Researcher: The target is a KTSC domain-containing protein from Thermomonosporaceae, possibly just one domain of it, and the binder is an antibody Fv.

The target sequence is: MVLTPISSSHLLAAGYDSTTRTLSVQFKGGEIYQYFEVPGSIYEEMVRAQPHPWSAVNRTLRAGYAYRRLS

The starting Fv is: VH: QVQLVQSGAEVKKPGSSVKVSCKASGGTFSNLLISWVRQAPGQGLEWMGGILPIYDKTNYAQKFQGRVTITADESSAYMELSSLRSEDTAVYYCATDDESDDYNPFLYWGQGTLVTVSS VL: DIQMTQSPSTLSASVGDRVTITCRASQNVYDYLAWYQQKPGKAPNLLIYKADTLQTGVPSRFSGSGSGTEFTLTISSLQPDDLATYYCQQAFPLYTFGQGTKVEVK

This is the structural model for those sequences.
């Protein structure tokens, strides 16, 4: 998945794959998390919320979206 | 501002299920991230899972996956724990944030519901 | 899952003492760290969130510090009312509590 740099205090980059409905976010520490079954509207909200994209969606993602950490 | 009131204590037999309710008032219920946290006697706090009603989304701690079901209606959240064992004896709390904080600490807590599982 | 390890498990101190409790995360949780106080028979009460931000109404003798994997709760001058068990809790990415630190006041 291609990650695009994003303006944020928490994130380096983010990307969304509409085919797999997978949101990927890379944190300042280098960690990448993938969230599954994510509607594209959540990624659109992140982009619109720059420079605070993580603050806009993290509560929603934490509440009910399965995820994994990539090393 | 948000008040959480839980259903009363329960005594259950092993192998049965329990359903605890948590009624919220003083906020916009659909936007509350309602979590369930339990505490066995003399033990620490243990997050079980949570629900964000506006999206009807739930998340569960791996330990409870498959045994816990969290649901909500218009003003209440419910936690059902199945296949009860004696080690499930605990006080069960519901808790939530103030929905405006992106750090989501557990700011408001219910009074707790004691569930006793005895043979 | 992320493990949160508190130390010490129990401590006993006199009124007026400076008390320090530490919390270690098994991986980076940034500043997504909260501290709670729980008195016997009561629900937990939020003290600190964002690692170092005091919740409204919490006495200024409580303070938090740290980021990443190492965090500290400090009570600058222990009071009798501070008899409680203290828990750290991370919220990155989900929720995990430390095992608790019981503080006894001599």
């Amino acid at each position: 998945m291609v990650l695009t740099p994003i303006s944020s205090s928490h994130l380096l980059a983010a990307g969304y794959d509409s085919t797999t409905r997978t949101l990927s976010v890379q944190f300042k520490g280098g960690e990448i998390y993938q969230y599954f079954e994510v509607p594209g509207s959540i990624y659109e909200e992140m982009v619109r919320a720059q420079p605070h994209p993580w603050s806009a969606v993290n509560r929603t993602l934490r509440a009910g979206y399965a995820y994994r950490r990539l090393s | 501002q948000v008040q959480l009131v839980q259903s009363g204590a329960e005594v259950k037999k092993p192998g049965s299920s329990v359903k605890v309710s948590c009624k919220a008032s003083g906020g916009t219920f659909s936007n509350l991230l309602i979590s369930w946290v339990r505490q066995a006697p003399g033990q620490g706090l243990e997050w079980m899972g949570g629900i964000l009603p506006i999206y009807d989304k739930t998340n569960y701690a791996q330990k409870f996956q498959g045994r816990v079901t969290i649901t909500a209606d218009e003003s209440s959240a419910y936690m059902e724990l199945s296949s009860l064992r004696s080690e499930d004896t605990a006080v069960y709390y519901c808790a939530t944030d103030d929905e405006s904080d992106d750090y989501n600490p557990f700011l408001y807590w219910g009074q707790g519901t004691l569930v006793t599982v005895s043979s | 899952d992320i493990q949160m390890t508190q130390s010490p498990s129990t401590l006993s101190a006199s009124v007026g003492d400076r008390v320090t409790i530490t919390c270690r995360a098994s991986q980076n949780v940034y500043d997504y760290l909260a501290w709670y106080q729980q008195k016997p028979g009561k629900a937990p009460n939020l003290l600190i969130y964002k690692a170092d931000t005091l919740q409204t109404g919490v006495p200024s003798r409580f303070s938090g510090s740290g980021s990443g994997t190492e965090f500290t709760l400090t009570i600058s001058s222990l009071q009798p009312d501070d008899l409680a068990t203290y828990y750290c809790q991370q919220a990155f990415p989900l929720y995990t509590f430390g095992q608790g630190t019981k503080v006894e006041v001599k």

What does the site look like?

Modeller: It spans a helical stretch from Trp54 to Gly64, strands bearing Phe27, Glu31, Tyr33, Tyr35, Tyr67 and Arg69, and loop residues including His10 and Tyr65. All structures and outcomes here are computed predictions, with nothing measured in an assay. Numbering is sequential along each chain, and residues without a VH or VL label are the target's. Each design is compared with the reference, the best one so far.

Researcher: VH Gly50, in CDR-H2, only grazes Ala63. Does VH G50A bring stronger predicted binding than the starting Fv?

Modeller: No, predicted binding about matches the reference, and the edit is not kept. VH Ala50 has no lasting target contact. Nearby CDR-H2 residues engage Ala63, while VH Asn31 and VH Asn104 lose contacts with Arg59, so the shifts may cancel out.

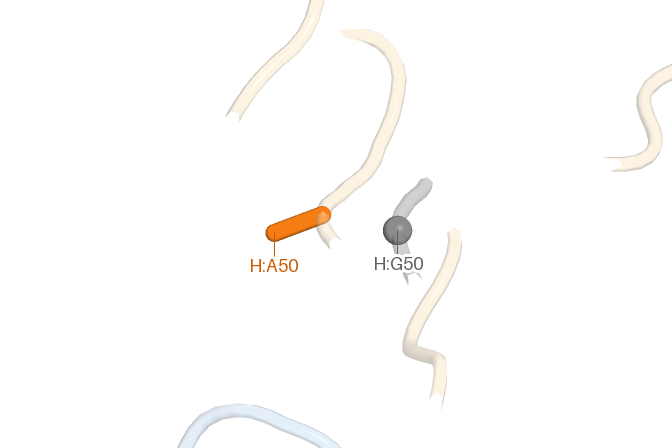
VH G50A, with the old side chain gray and the new one orange; target residues, blue in close-ups, are too distant to appear here. Dashes in these pictures mark polar contacts in a single prediction; the discussion ignores those that don't recur across predictions.

Researcher: VH Asn59 hydrogen-bonds to the backbone of Arg62 and rests against Gly64. Following VH N59Y, how does the binder compare?

Modeller: It is predicted to bind far worse, so the reference stays. No reliable bound arrangement emerges. A small amide suits a close approach to the target's backbone, and a bulky ring probably cannot fit there or make the same bond.

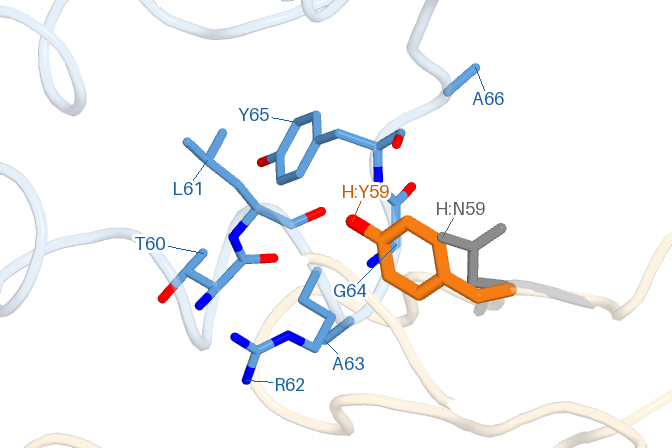
VH N59Y laid onto the earlier design's pose, with target residues Thr60 through Ala66.

Researcher: VH Tyr103, in CDR-H3, lightly brushes His10 and Arg62. Is VH Y103N a favourable change?

Modeller: No, it is predicted to be unfavourable and is dropped. VH Asn103 retains only the faint contact with Arg62. Such marginal contacts explain little, though the ring might help support the loop's shape.

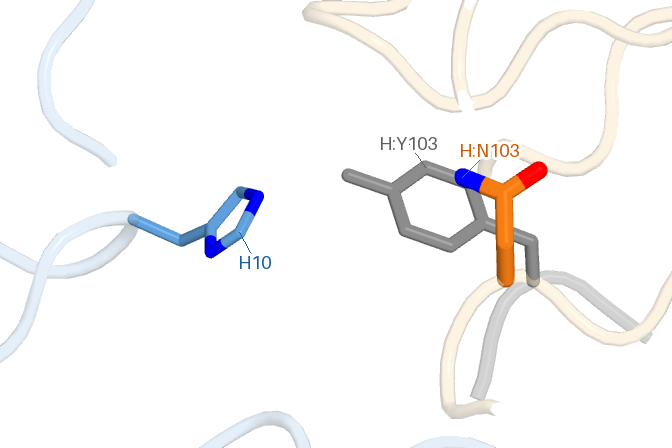
VH Y103N with target His10.

Researcher: VL Tyr95, in CDR-L3, lies against Arg62. Does VL Y95W strengthen binding?

Modeller: No, computed binding is about level with the reference, which stands. VL Trp95 also lies against Arg62, and either aromatic face can plausibly accommodate an arginine. Elsewhere, VL Phe92 gains contact with Trp54, while VL Tyr30 loses its hydrogen bond to the Gly29 backbone.

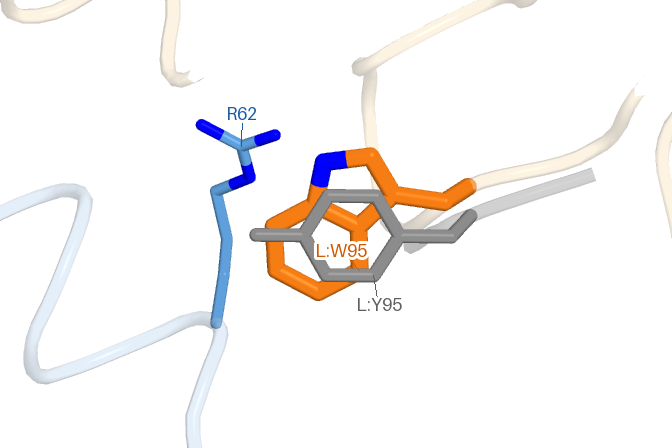
VL Y95W with target Arg62.

Researcher: VH Asn104 contacts Arg59 and Arg62, hydrogen-bonding to the latter. VL Pro93 sits against Tyr33 and Tyr67, and VL Leu94 against Arg62 and Tyr67. How does the binder fare following VH N104D/VL P93R/VL L94Y?

Modeller: It is predicted to bind far worse, and none of the edits is kept. The Fv has no dependable placement on the target. Putting a charge among the tyrosines or crowding the neighbouring position could be costly, but the edits cannot be judged separately.

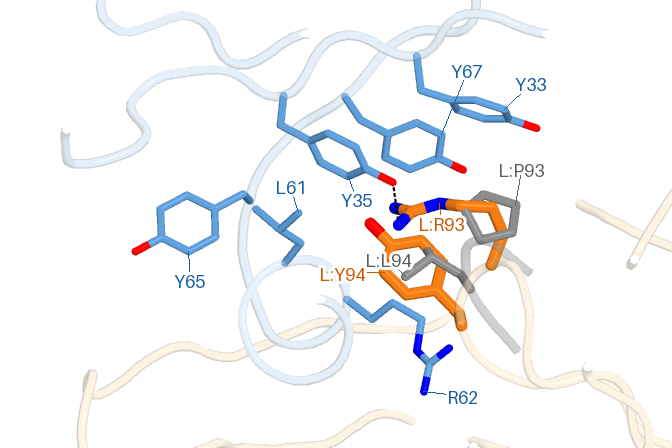
VL P93R/L94Y with target Tyr33, Tyr35, Leu61, Arg62, Tyr65 and Tyr67.

Researcher: VH Ser30 has no lasting target contact, while VH Asn104 and VL Leu94 have those just described. Is VH S30G/VH N104E/VL L94R favourable?

Modeller: No, the prediction is unfavourable, so the reference holds. Neither VH Gly30 nor VH Glu104 engages the target, so the new acid forms no salt bridge with the nearby arginines. VL Arg94 keeps contact with Tyr67 and hydrogen-bonds to the Tyr65 backbone, but leaves Arg62. Lost contact with Arg62 may outweigh the gains, though no single edit can be blamed.

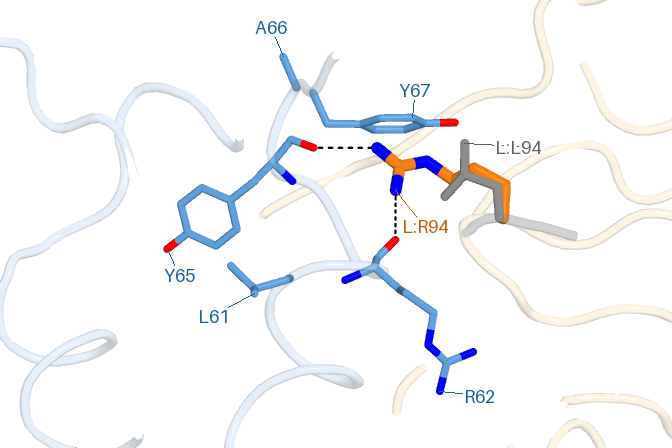
VL L94R with target Leu61, Arg62, Tyr65, Ala66 and Tyr67.

Researcher: VH Leu32 just skims Arg59, VH Asp101 has no stable contact, and VL Pro93 meets Tyr33 and Tyr67. Does VH L32R/VH D101N/VL P93M bring stronger binding?

Modeller: Yes, stronger binding is predicted, and this becomes the reference with all three edits. VH Arg32 and VH Asn101 only brush Arg59. VL Met93 keeps both tyrosines and also reaches Phe27 and Tyr35. A long, flexible, nonpolar side chain seems well suited to this aromatic patch, although the gain belongs to the edits as a group.

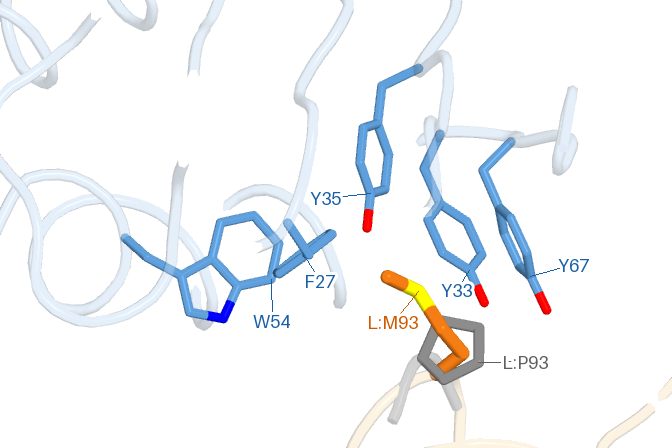
VL P93M with target Phe27, Tyr33, Tyr35, Trp54 and Tyr67.

Researcher: VH Asn31, in CDR-H1, hydrogen-bonds to Arg59 through its own backbone. Following VH N31D, how does binding compare?

Modeller: It is predicted to be comparable, and the edit is left out. VH Asp31 keeps the backbone bond but adds no salt bridge, with some reshuffling of contacts around Arg62 and His10. A bond made by the main chain probably depends little on the side chain.

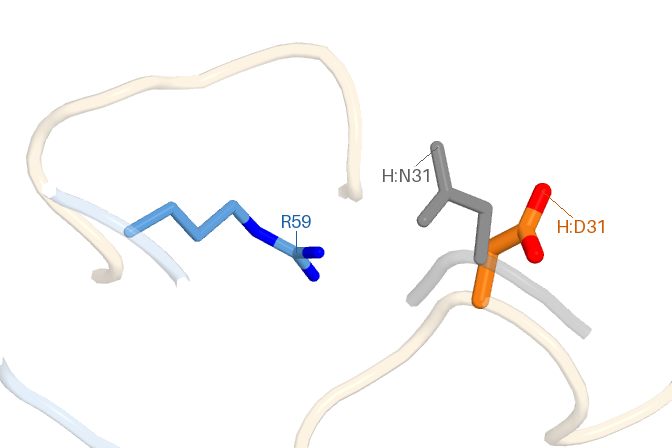
VH N31D with target Arg59.

Researcher: VL Tyr32, in CDR-L1, nestles against His10 and Trp54 and hydrogen-bonds to Trp54. Is VL Y32H favourable?

Modeller: No, it is computed to be unfavourable and is discarded. VL His32 hydrogen-bonds to both residues but no longer packs against them, and VH Asn104 loses its bond to Arg62. The larger ring's surface contact seems to be worth more here than added polar bonding.

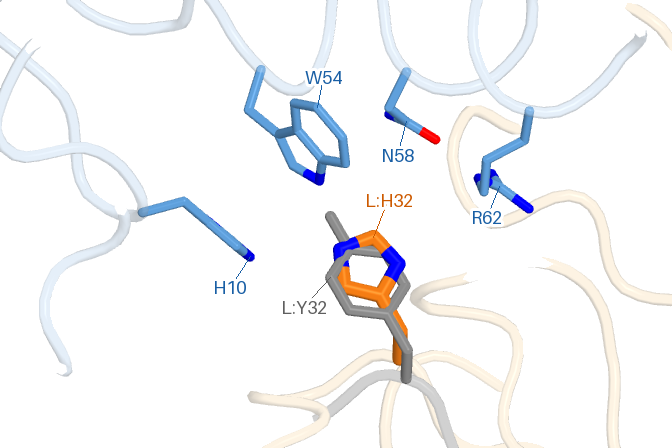
VL Y32H with target His10, Trp54, Asn58 and Arg62.

Researcher: Back at VH Asn31, with its backbone bond to Arg59, does VH N31K strengthen binding?

Modeller: No, modelled binding roughly matches the reference, so the asparagine stays. VH Lys31 makes the same bond. With amide, acid and base all faring alike, this side chain's charge appears to matter little.

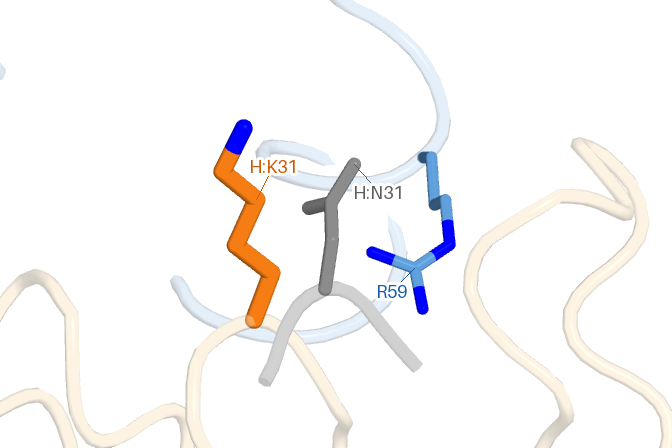
VH N31K with target Arg59.

Researcher: VL Asn28 hydrogen-bonds to Glu31, VL Asp31 grazes His10, and VL Phe92 rests on Phe27 and Tyr33. How does the binder compare following VL N28L/D31Q/F92L?

Modeller: It is predicted to bind worse, and the edits are set aside. VL Leu28 meets Gly29 in place of Glu31, VL Gln31 still only grazes His10, and VL Leu92 keeps Phe27 but trades Tyr33 for Trp54. VL Tyr30 lets go of Glu31 and engages His10, and VH Asn104 loses its bond to Arg62. Stripping the acid Glu31 of hydrogen-bond partners is one plausible cost, but the edits' effects are entangled.

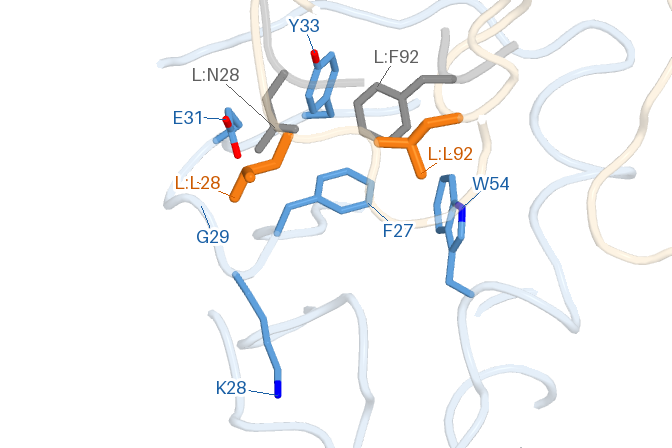
VL N28L/F92L with target Phe27, Lys28, Gly29, Glu31, Tyr33 and Trp54.

Researcher: In the current reference, VH Tyr55 of CDR-H2 makes only glancing contact with Thr60. Is VH Y55I favourable?

Modeller: Yes, it is predicted to be favourable, and it joins the reference. VH Ile55 settles against Tyr65. A compact, branched hydrophobic group may fit this edge of the site better than a long ring that was making little contact.

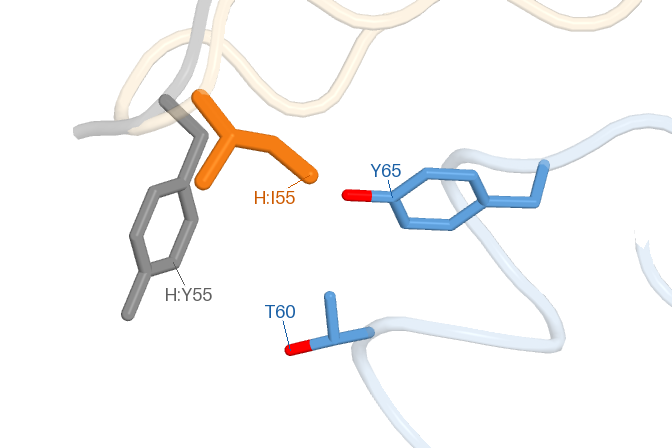
VH Y55I with target Thr60 and Tyr65.

Researcher: VH Asp98 skims Arg59, VH Asn101 now bonds to Arg59 through its backbone, and VL Phe92 lies on Phe27 and Tyr33. Does VH D98E/VH N101T/VL F92D bring stronger binding?

Modeller: No, predicted binding weakens sharply, and the reference is unchanged. No trustworthy bound pose is found. Replacing a ring with a carboxylate against aromatic residues is a likely problem, since burying a charge is costly, but the CDR-H3 edits may also contribute.

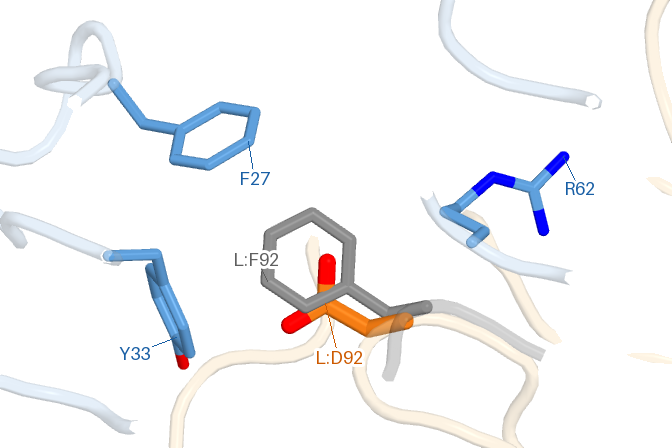
VL F92D laid onto the earlier design's pose, with target Phe27, Tyr33 and Arg62.

Researcher: VH Asn104, in CDR-H3, hydrogen-bonds to Arg62 in this reference. Following VH N104G, how does the binder compare?

Modeller: It is predicted to bind far better and becomes the reference. VH Gly104 hardly reaches Arg62, and the bonds from VH Asn101 to Arg59 and VL Tyr32 to Trp54 disappear too. However, VH Asp102 gains a hydrogen bond to Asn58, VH Asn59 closes on Gly64, and VL Tyr30 meets His10. These exchanges don't clearly explain so large a gain. Glycine may relieve crowding or allow a backbone shape that seats the loop better.

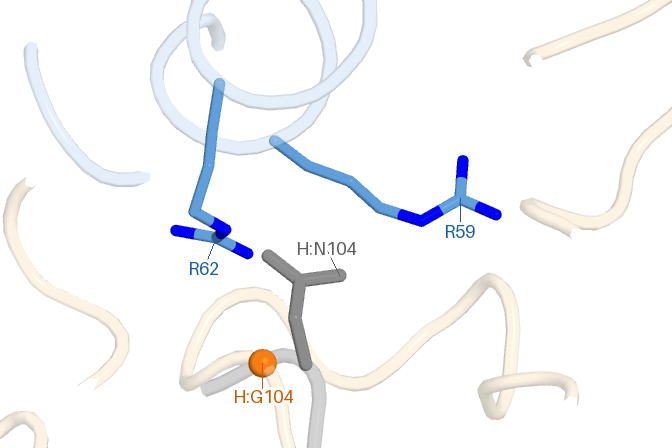
VH N104G with target Arg59 and Arg62.

Researcher: VH Leu52 rests on Ala63, VH Gly104 grazes Arg62, and VL Met93 spans Phe27, Tyr33, Tyr35 and Tyr67. Is VH L52P/VH G104S/VL M93I favourable?

Modeller: No, the prediction is strongly unfavourable, and none is kept. VH Pro52 touches Ala63 and Gly64, and VH Ser104 only brushes Arg59 and Arg62. VL Ile93 loses Phe27 and Tyr35. Despite added CDR-H2 contacts, VH Asp102 loses its bond to Asn58, VL Tyr30 its packing with His10, and VL Tyr95 its packing with Arg62. Shorter reach into the aromatic patch and the loss of glycine could both matter, as could the proline's rigidity.

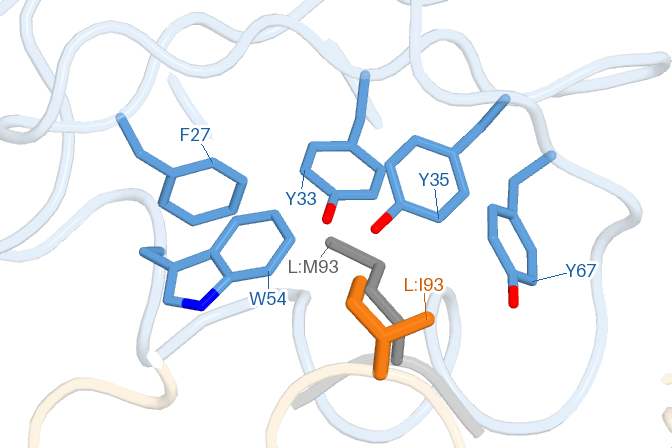
VL M93I with target Phe27, Tyr33, Tyr35, Trp54 and Tyr67.

Researcher: Which design is best overall?

Modeller: The one carrying VH L32R/Y55I/D101N/N104G and VL P93M. It is predicted to bind far better than the starting Fv, with a confidently modelled interface.

Its sequence is: VH: QVQLVQSGAEVKKPGSSVKVSCKASGGTFSNRLISWVRQAPGQGLEWMGGILPIIDKTNYAQKFQGRVTITADESSAYMELSSLRSEDTAVYYCATDDESNDYGPFLYWGQGTLVTVSS VL: DIQMTQSPSTLSASVGDRVTITCRASQNVYDYLAWYQQKPGKAPNLLIYKADTLQTGVPSRFSGSGSGTEFTLTISSLQPDDLATYYCQQAFMLYTFGQGTKVEVK

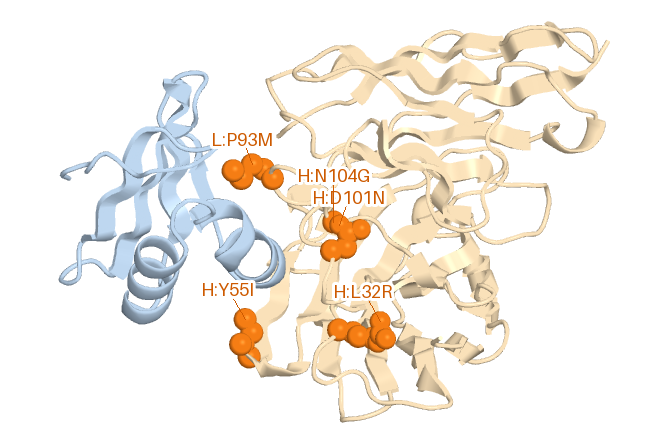
The whole final complex, with the target pale blue, the binder pale orange and side chains that differ from the start as orange spheres.

Researcher: What does this target want from a binder?

Modeller: On the aromatic patch of Phe27, Tyr33, Tyr35 and Tyr67, the predictions favour nonpolar side chains: VL Phe92, the far-reaching VL Met93 and VL Leu94. They also favour aromatic rings at VL Tyr32, against His10 and Trp54, and at VL position 95, against Arg62. VL Asn28 and VL Tyr30 supply hydrogen bonds to Glu31.

Along the helix, the favoured design has VH Asp97 in a salt bridge with Arg59, VH Asp102 bonded to Asn58, and the small amide of VH Asn59 against the target's backbone. Glycine at VH position 104 gives the largest predicted gain. Isoleucine at VH position 55 helps too, though its contact with Tyr65 does not persist in the final model. VH position 31 tolerates either charge.

The predictions argue against a bulky ring at VH position 59 and against shrinking VH Tyr103 or VL Tyr32. Charges at VL positions 92 to 94 and acids at VH position 104 also look best avoided, though that evidence comes only from combined edits.